# Designing a minibinder against a Ferruginibacter DUF4174 protein

The target is a DUF4174 domain-containing protein from Ferruginibacter sp., possibly just one domain of it.

Target sequence: MNQMIFFSTMIVCLSGIVSSDTDKRQLLLFTQNKDTGLAEKQLAIWTEAQAEMQERDLTITVIAGNELLYKKYKVDSQTDFTVILLGKDGIEKLRTQNLLTANKLFALIDAMPMRRQEMRKKEKNQ

The binder is a helical miniprotein of 66 residues.

Starting sequence: SDEERIKFIEGLIQRLFKAIEEGDREKQKKLLKEIEREMKESGLFSKDQIDVYVRILRRLMKALSK

Folding the sequences together gives this model.
């Protein structure tokens, strides 16, 4: 059940436009995939944590060698792997060229003021 | 137009994700071949880009199949 929902939110972006959705946090995964395997490992990590990803309104966009998006987000085209987290406000919150564990991702998000407000609202509405 | 071709290919990818959800292995194989063919015929993607996307999609099909 949860795998089906997670897949419906996964986007492979070919267009050079990253969707803006104020209800979603966006993980941009830039990969050249020169046989390093990092993109696949990163996706596997996030797939294993899909329920927790969905609970935090996370969406994944895979960007493979799209020059317009590399330029727009100032991602080095010589790097095989970059992850950028955009908040619901569209502002960059994290950038890394290393694997981003689910624990690190969730700790970062859970410390954000907007996320803490969301958790308070969920407690009261239950 | 180039935008229309890209949107068509993105639509094929979404249909591939749905086929993965449904467990329809034959539809997954057909869609992956169609995605690769459409990317090649469009002239909008380098060989390296096509190889990266196809490899990622194939790995997702394997990792998420039951």
């Amino acid at each position: 059940m949860n795998q089906m929902i997670f897949f419906s939110t996964m986007i492979v972006c070919l267009s050079g436009i990253v969707s803006s959705d104020t209800d979603k946090r966006q993980l941009l995964l830039f990969t050249q995939n020169k046989d390093t395997g990092l993109a696949e490992k990163q996706l596997a990590i996030w797939t294993e944590a899909q329920a927790e990803m969905q609970e935090r309104d996370l969406t994944i966009t895979v960007i493979a060698g799209n020059e317009l998006l590399y330029k727009k987000y100032k991602v080095d085209s010589q790097t095989d792997f970059t992850v950028i987290l955009l908040g619901k406000d569209g502002i960059e919150k994290l950038r890394t060229q290393n694997l981003l564990t689910a624990n690190k991702l969730f700790a970062l998000i859970d410390a954000m003021p907007m996320r803490r407000q969301e958790m308070r609202k969920k407690e009261k509405n239950q | 137009s180039d935008e229309e071709r890209i949107k068509f290919i993105e639509g094929l990818i979404q249909r591939l994700f749905k086929a993965i959800e449904e467990g329809d292995r034959e539809k997954q194989k057909k869609l992956l071949k169609e995605i690769e063919r459409e990317m090649k015929e469009s002239g909008l993607f380098s060989k390296d880009q096509i190889d990266v996307y196809v490899r990622i999609l194939r790995r997702l099909m394997k990792a998420l199949s039951k």

The site includes a largely hydrophobic stretch of the target (F7, M10, V12, L14), a helix bearing E40, L43, A44 and T47, and loops around N33 and G65. The binder faces it with helices 1 and 3. Every structure and every verdict on binding here comes from computation, with nothing measured. Each round edits the best binder so far, called the incumbent.

1. In helix 3, binder L64 rests against target F7. What does a larger, aromatic side chain, L64F, do there? The edit is predicted to be neutral, and the starting design remains the incumbent. The ring keeps target F7 and reaches T47, apparently too little extra packing to matter.

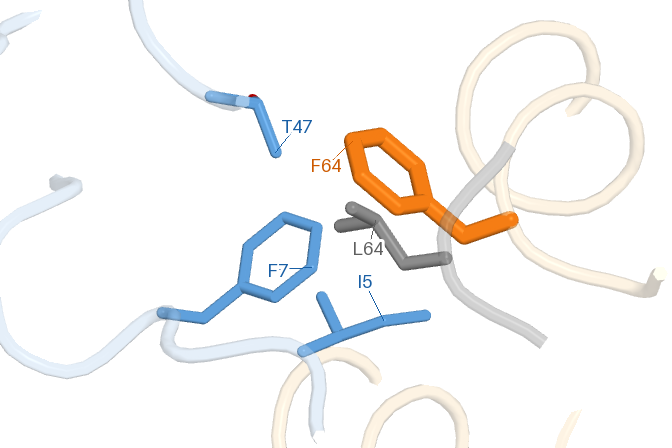
L64F beside target I5, F7 and T47, with the old side chain gray, the new one orange and target residues blue. These views use one predicted model apiece and draw its polar contacts as dashes; the text counts only contacts that most of the models share.

2. Binder Y53, also in helix 3, lies against target V12, L14 and A64 and hydrogen-bonds to the backbone of C13 and A64. What happens when Y53F removes its hydroxyl? Predicted binding is reduced. Phenylalanine retains target V12 and L14 but loses the hydrogen bonds and the A64 contact, probably with nothing to compensate.

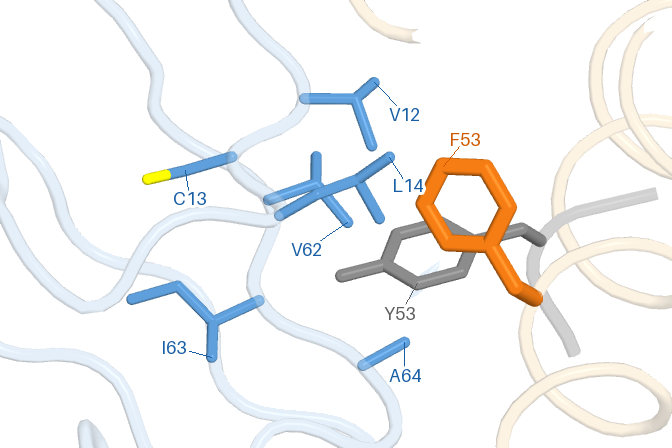
Y53F among target V12, C13, L14 and A64.

3. Binder I56, midway along helix 3, only grazes target T31, A39, E40, L43 and V62. How does shrinking it with I56A fare? The variant is expected to be a weaker binder. It cannot be placed reliably on the target, but isoleucine's light contacts may add up to useful filling.

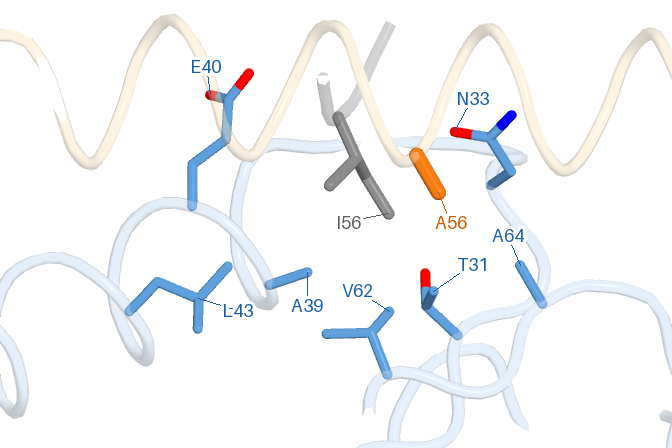
I56A surrounded by target T31, A39, E40, L43 and V62.

4. Binder I13 in helix 1 touches target V12, while binder Q49 in helix 3 meets target G65 and hydrogen-bonds to its backbone. What comes of the conservative pair I13L/Q49N? It is computed to be strongly unfavorable. No dependable complex emerges. Altered branching or a shorter reach for the amide could be responsible, and the two cannot be separated.

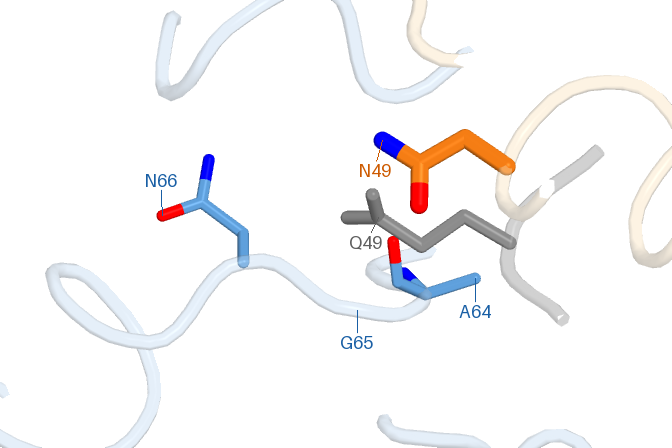
Q49N near target A64, G65 and N66.

5. In helix 1, binder F17 sits against target M10. How does the polar replacement F17Q compare? This design is predicted to bind more weakly. Glutamine contacts target F7 and S8 and hydrogen-bonds to the M10 backbone, and binder L60 picks up target F7. These gains seem not to repay the loss of a large hydrophobic ring.

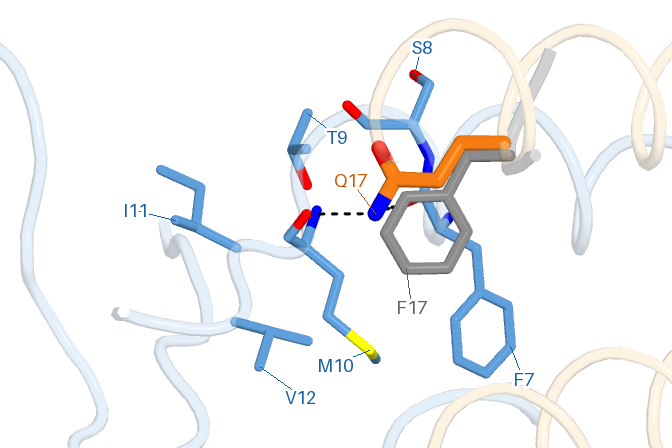
F17Q alongside target F7, S8 and M10.

6. Binder I6 in helix 1 covers target L14 and S15, and binder R59 in helix 3 leans on target E40. What does I6V/R59H change? Predicted binding is essentially unchanged, so the incumbent stays. Both smaller residues keep the same partners, which may explain the tolerance.

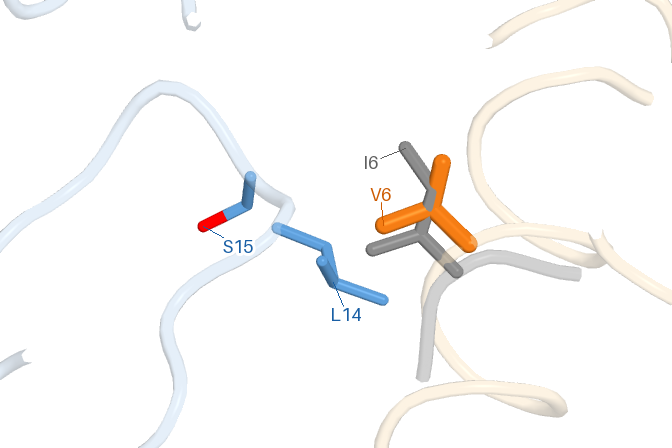
I6V next to target L14 and S15.

7. Binder E21 in helix 1 touches target M4, and binder L64 touches target F7. What if E21F/L64D trades charge for hydrophobicity at the first and does the reverse at the second? The pair is predicted to be deleterious. The binder's placement becomes uncertain. A carboxylate beside target F7 is a plausible cost, though neither edit is tested alone.

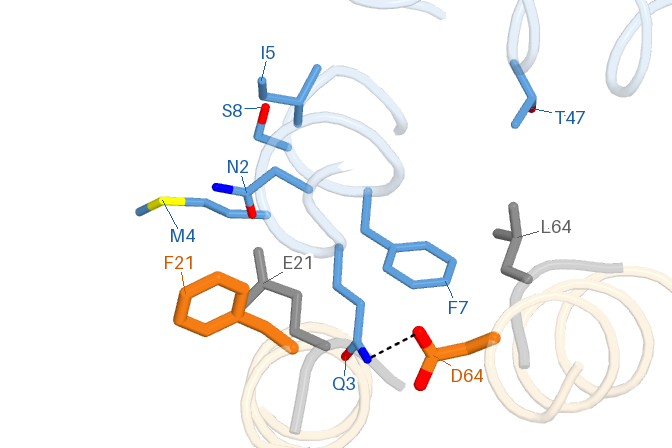
E21F/L64D with target M4, F7 and T47.

8. In helix 3, binder R55 forms salt bridges with target D35 and E40, and both contacts and hydrogen-bonds to N33. What follows when R55Q removes the charge? The edit is predicted to be neutral and is not kept. Glutamine merely brushes target N33. Elsewhere, binder Q14 gains target T9, binder Y53 shifts a hydrogen bond from target C13 to V62, and binder I9 and E10 stop packing against target L14. The changes may balance, or the salt bridges may be worth little in competition with water.

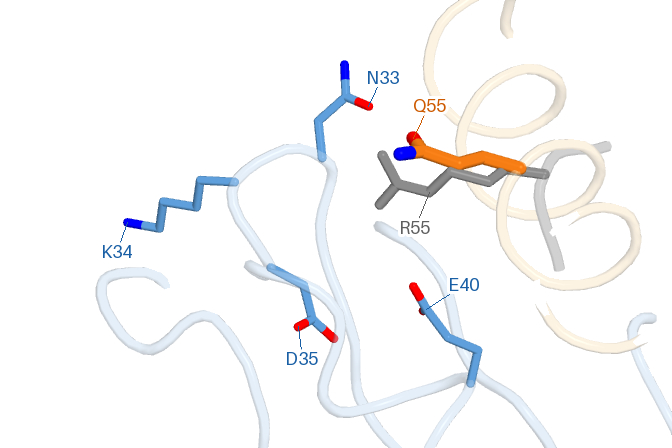
R55Q facing target N33, D35 and E40.

9. Binder I56 lightly touches target T31, A39, E40, L43 and V62. How does enlarging it with I56Y turn out? Predicted binding is sharply reduced. There is no trustworthy model of the complex, but the ring may be too bulky. Together with I56A, this suggests a space suited to a medium-sized side chain.

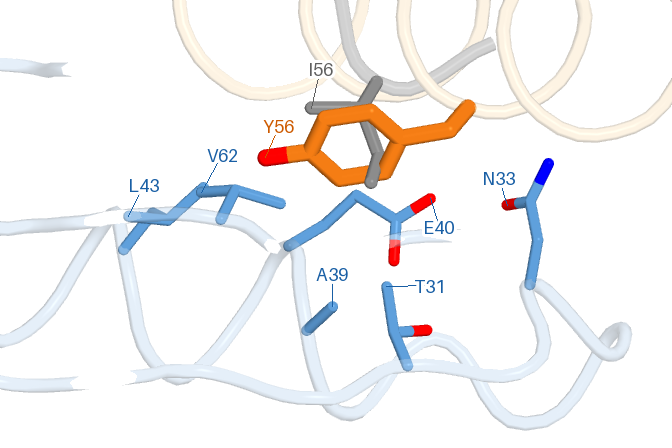
I56Y amid target T31, A39, E40, L43 and V62.

10. Binder Y53 contacts target V12, L14 and A64 and bonds to the nearby backbone, while binder A63, late in helix 3, has no consistent partner. What does Y53I/A63Y bring? The pair is computed to be favorable and becomes the incumbent. I53 lies against target L14 and A64, and Y63 reaches target E40 and A44. Binder Q14 gains a hydrogen bond to the target M10 backbone, and binder I13 and I56 gain target L14 and N33, respectively, although some other links to N33 and G65 lapse. Unlike Y53F, this variant keeps target A64 and adds packing on the target helix, which may outweigh the lost hydroxyl. Neither edit can be credited alone.

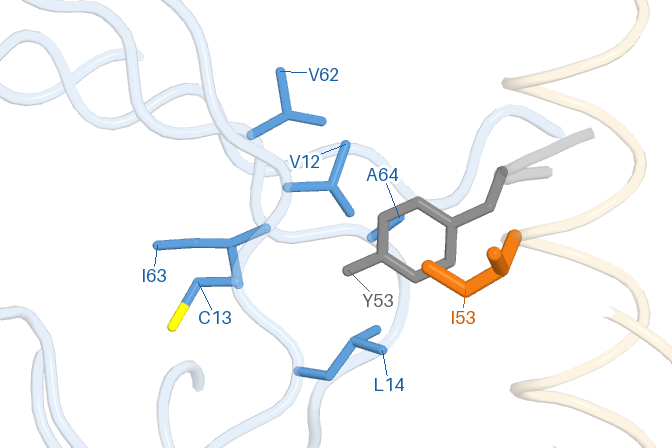
Y53I beside target V12, C13, L14 and A64.

11. Binder F17 now spans target F7, M10 and V12, and binder Q49 rests on target G65. How does F17V/Q49L perform? It is expected to be a much weaker binder. No reliable arrangement is found. Loss of the ring would fit round 5, but the leucine may contribute too.

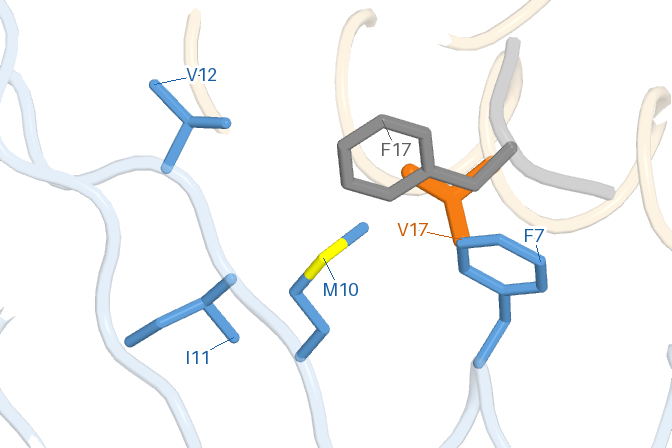
F17V near target F7, M10 and V12.

12. Binder Q14, in helix 1, hydrogen-bonds to the backbone of target M10. What is the effect of putting a positive charge there with Q14K? The edit is predicted to be strongly deleterious. The complex cannot be modelled with confidence, but lysine is probably a poor substitute for a neutral amide against this strand.

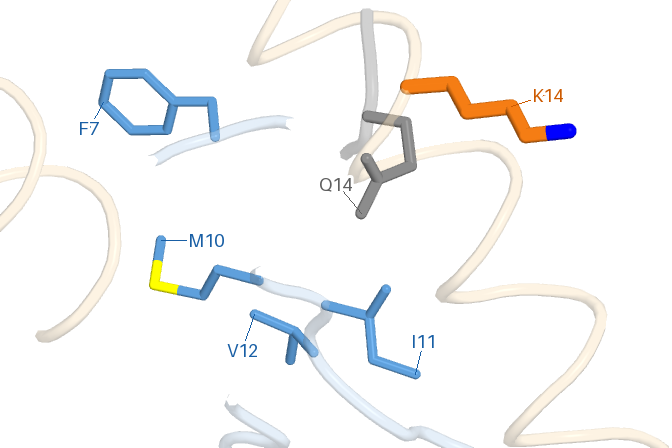
Q14K with target F7, M10, I11 and V12, the variant laid onto the earlier design's pose.

13. Binder L64 still contacts target F7 and now has Y63 as its neighbor in helix 3. What does L64Y do? Predicted binding is about unchanged, and the incumbent holds. Tyrosine touches target F7 and T47 and hydrogen-bonds to T47. Meanwhile binder I13 and I53 lose target L14, and binder I56 loses target N33, perhaps cancelling the gain.

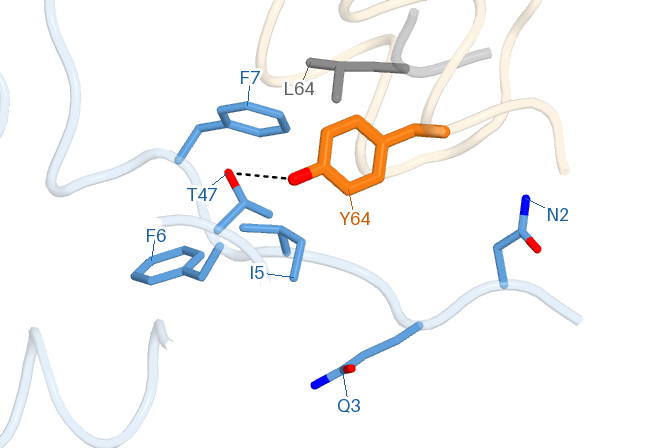
L64Y among target F6, F7 and T47.

14. With binder L64 against target F7, how does L64F behave on the Y53I/A63Y background? The design is predicted to bind far more tightly and takes over as incumbent. The ring nestles among target F7, L43, A44 and T47, and only the contact between binder I13 and target L14 is lost. Since this edit is neutral in round 1, the intervening pair probably positions the ring to reach the target helix, where tyrosine's hydroxyl may prevent the same fit.

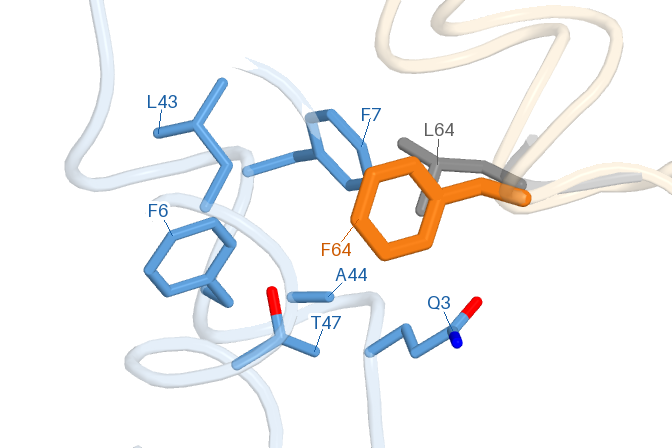
L64F with target F7, L43, A44 and T47.

15. Binder Q14 keeps its hydrogen bond to the target M10 backbone. How does Q14K fare with F64 in place? It is computed to be unfavorable. Lysine only skims target I11, so the missing backbone bond is the likely cost.

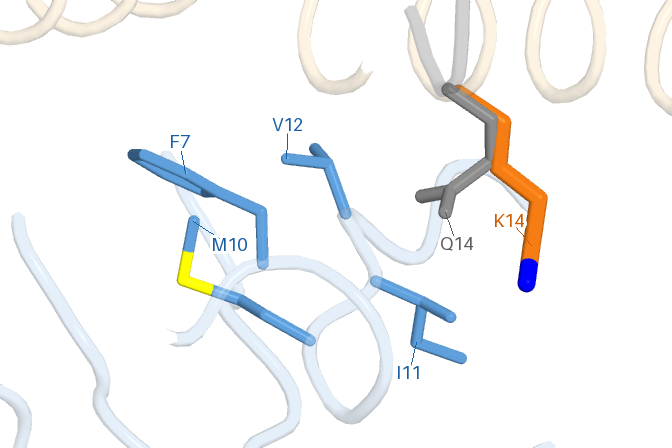
Q14K alongside target M10, I11 and V12.

16. Binder I6 touches target L14 and S15. What happens when I6L moves the branch point without changing the size? Predicted binding is greatly reduced. Leucine keeps target S15 but loses L14, and binder Q49 loses target G65. Valine retains the L14 contact in round 6, so branching close to the backbone may be what fits here.

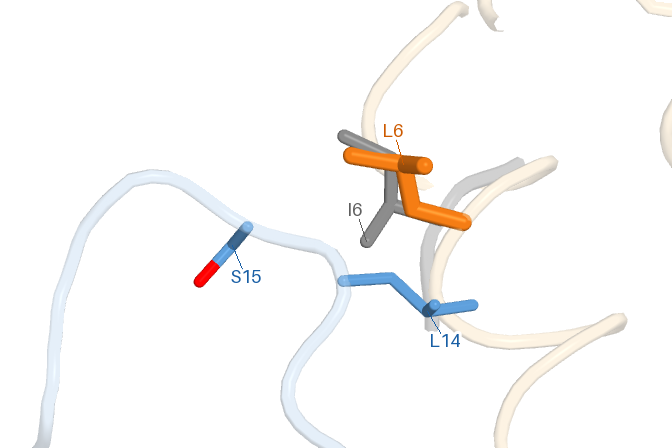
I6L beside target L14 and S15.

17. Binder Q49 lies against target G65, now without a hydrogen bond. What does trimming it with Q49A do? The variant is predicted to bind more weakly. Alanine still touches target G65, and binder V52 joins it there, so the contacts do not explain the decline.

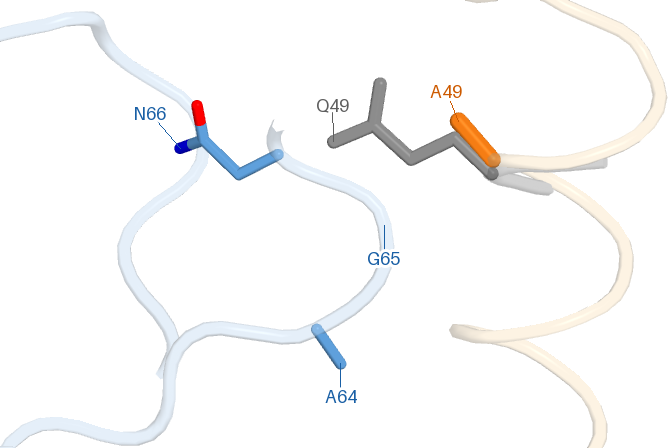
Q49A facing target A64, G65 and N66.

18. Binder Q14 bonds to the target M10 backbone, whereas binder D51 in helix 3 makes no lasting contact. What results from Q14K/D51E? The pair is computed to be strongly unfavorable. K14 finds no stable partner, E51 just brushes target N33, and binder I20 and F64 both lose target F7. The drop exceeds that of Q14K alone in round 15, suggesting that D51E adds a cost in this combination.

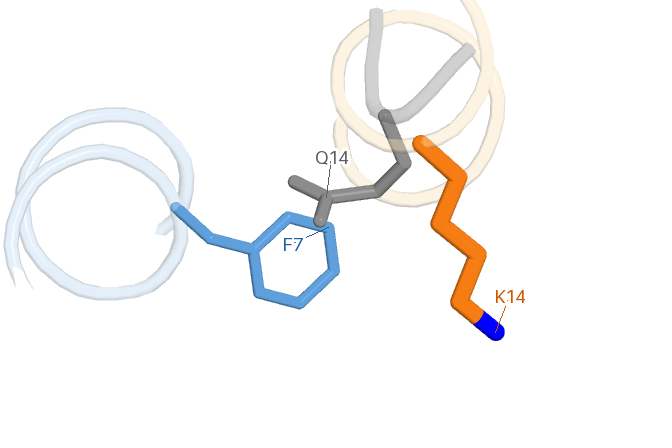
Q14K near target F7, the old binder laid onto the new pose.

The best design overall is the incumbent from round 14, carrying Y53I/A63Y/L64F. It is expected to be a much stronger binder than the starting design, and its interface is modelled with confidence.

Final sequence: SDEERIKFIEGLIQRLFKAIEEGDREKQKKLLKEIEREMKESGLFSKDQIDVIVRILRRLMKYFSK

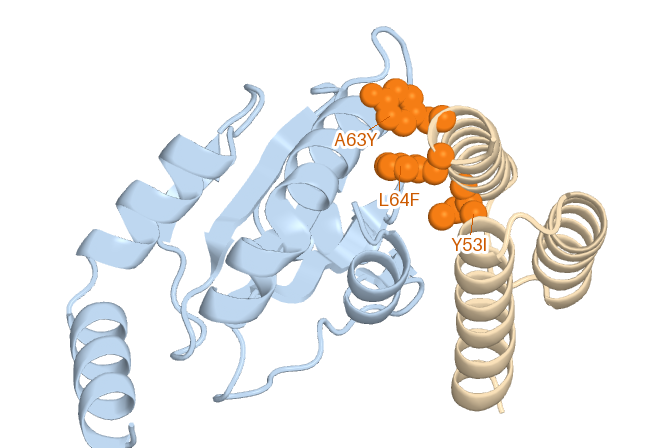
The final complex, with the target pale blue, the binder pale orange and the Y53I/A63Y/L64F side chains as orange spheres.

The predictions favor a binder that covers the target's hydrophobic stretch and extends onto its neighboring helix. The clearest gain is phenylalanine at binder position 64, bridging target F7 to L43, A44 and T47 when binder I53 and Y63 are present. In helix 1, they favor isoleucine or perhaps valine at 6 against target L14, glutamine at 14 for the target M10 backbone, and phenylalanine at 17 over target F7, M10 and V12. In helix 3, they favor glutamine at 49 and the medium-sized isoleucine at 56, while the arginines at 55 and 59 appear replaceable, at least in the starting design.

The same predictions argue against leucine at binder position 6, lysine at 14, a polar or probably a small residue at 17, alanine at 49, and either alanine or tyrosine at 56. Removing only the hydroxyl of binder Y53 is also disfavored, as is, less certainly, a negative charge at 64.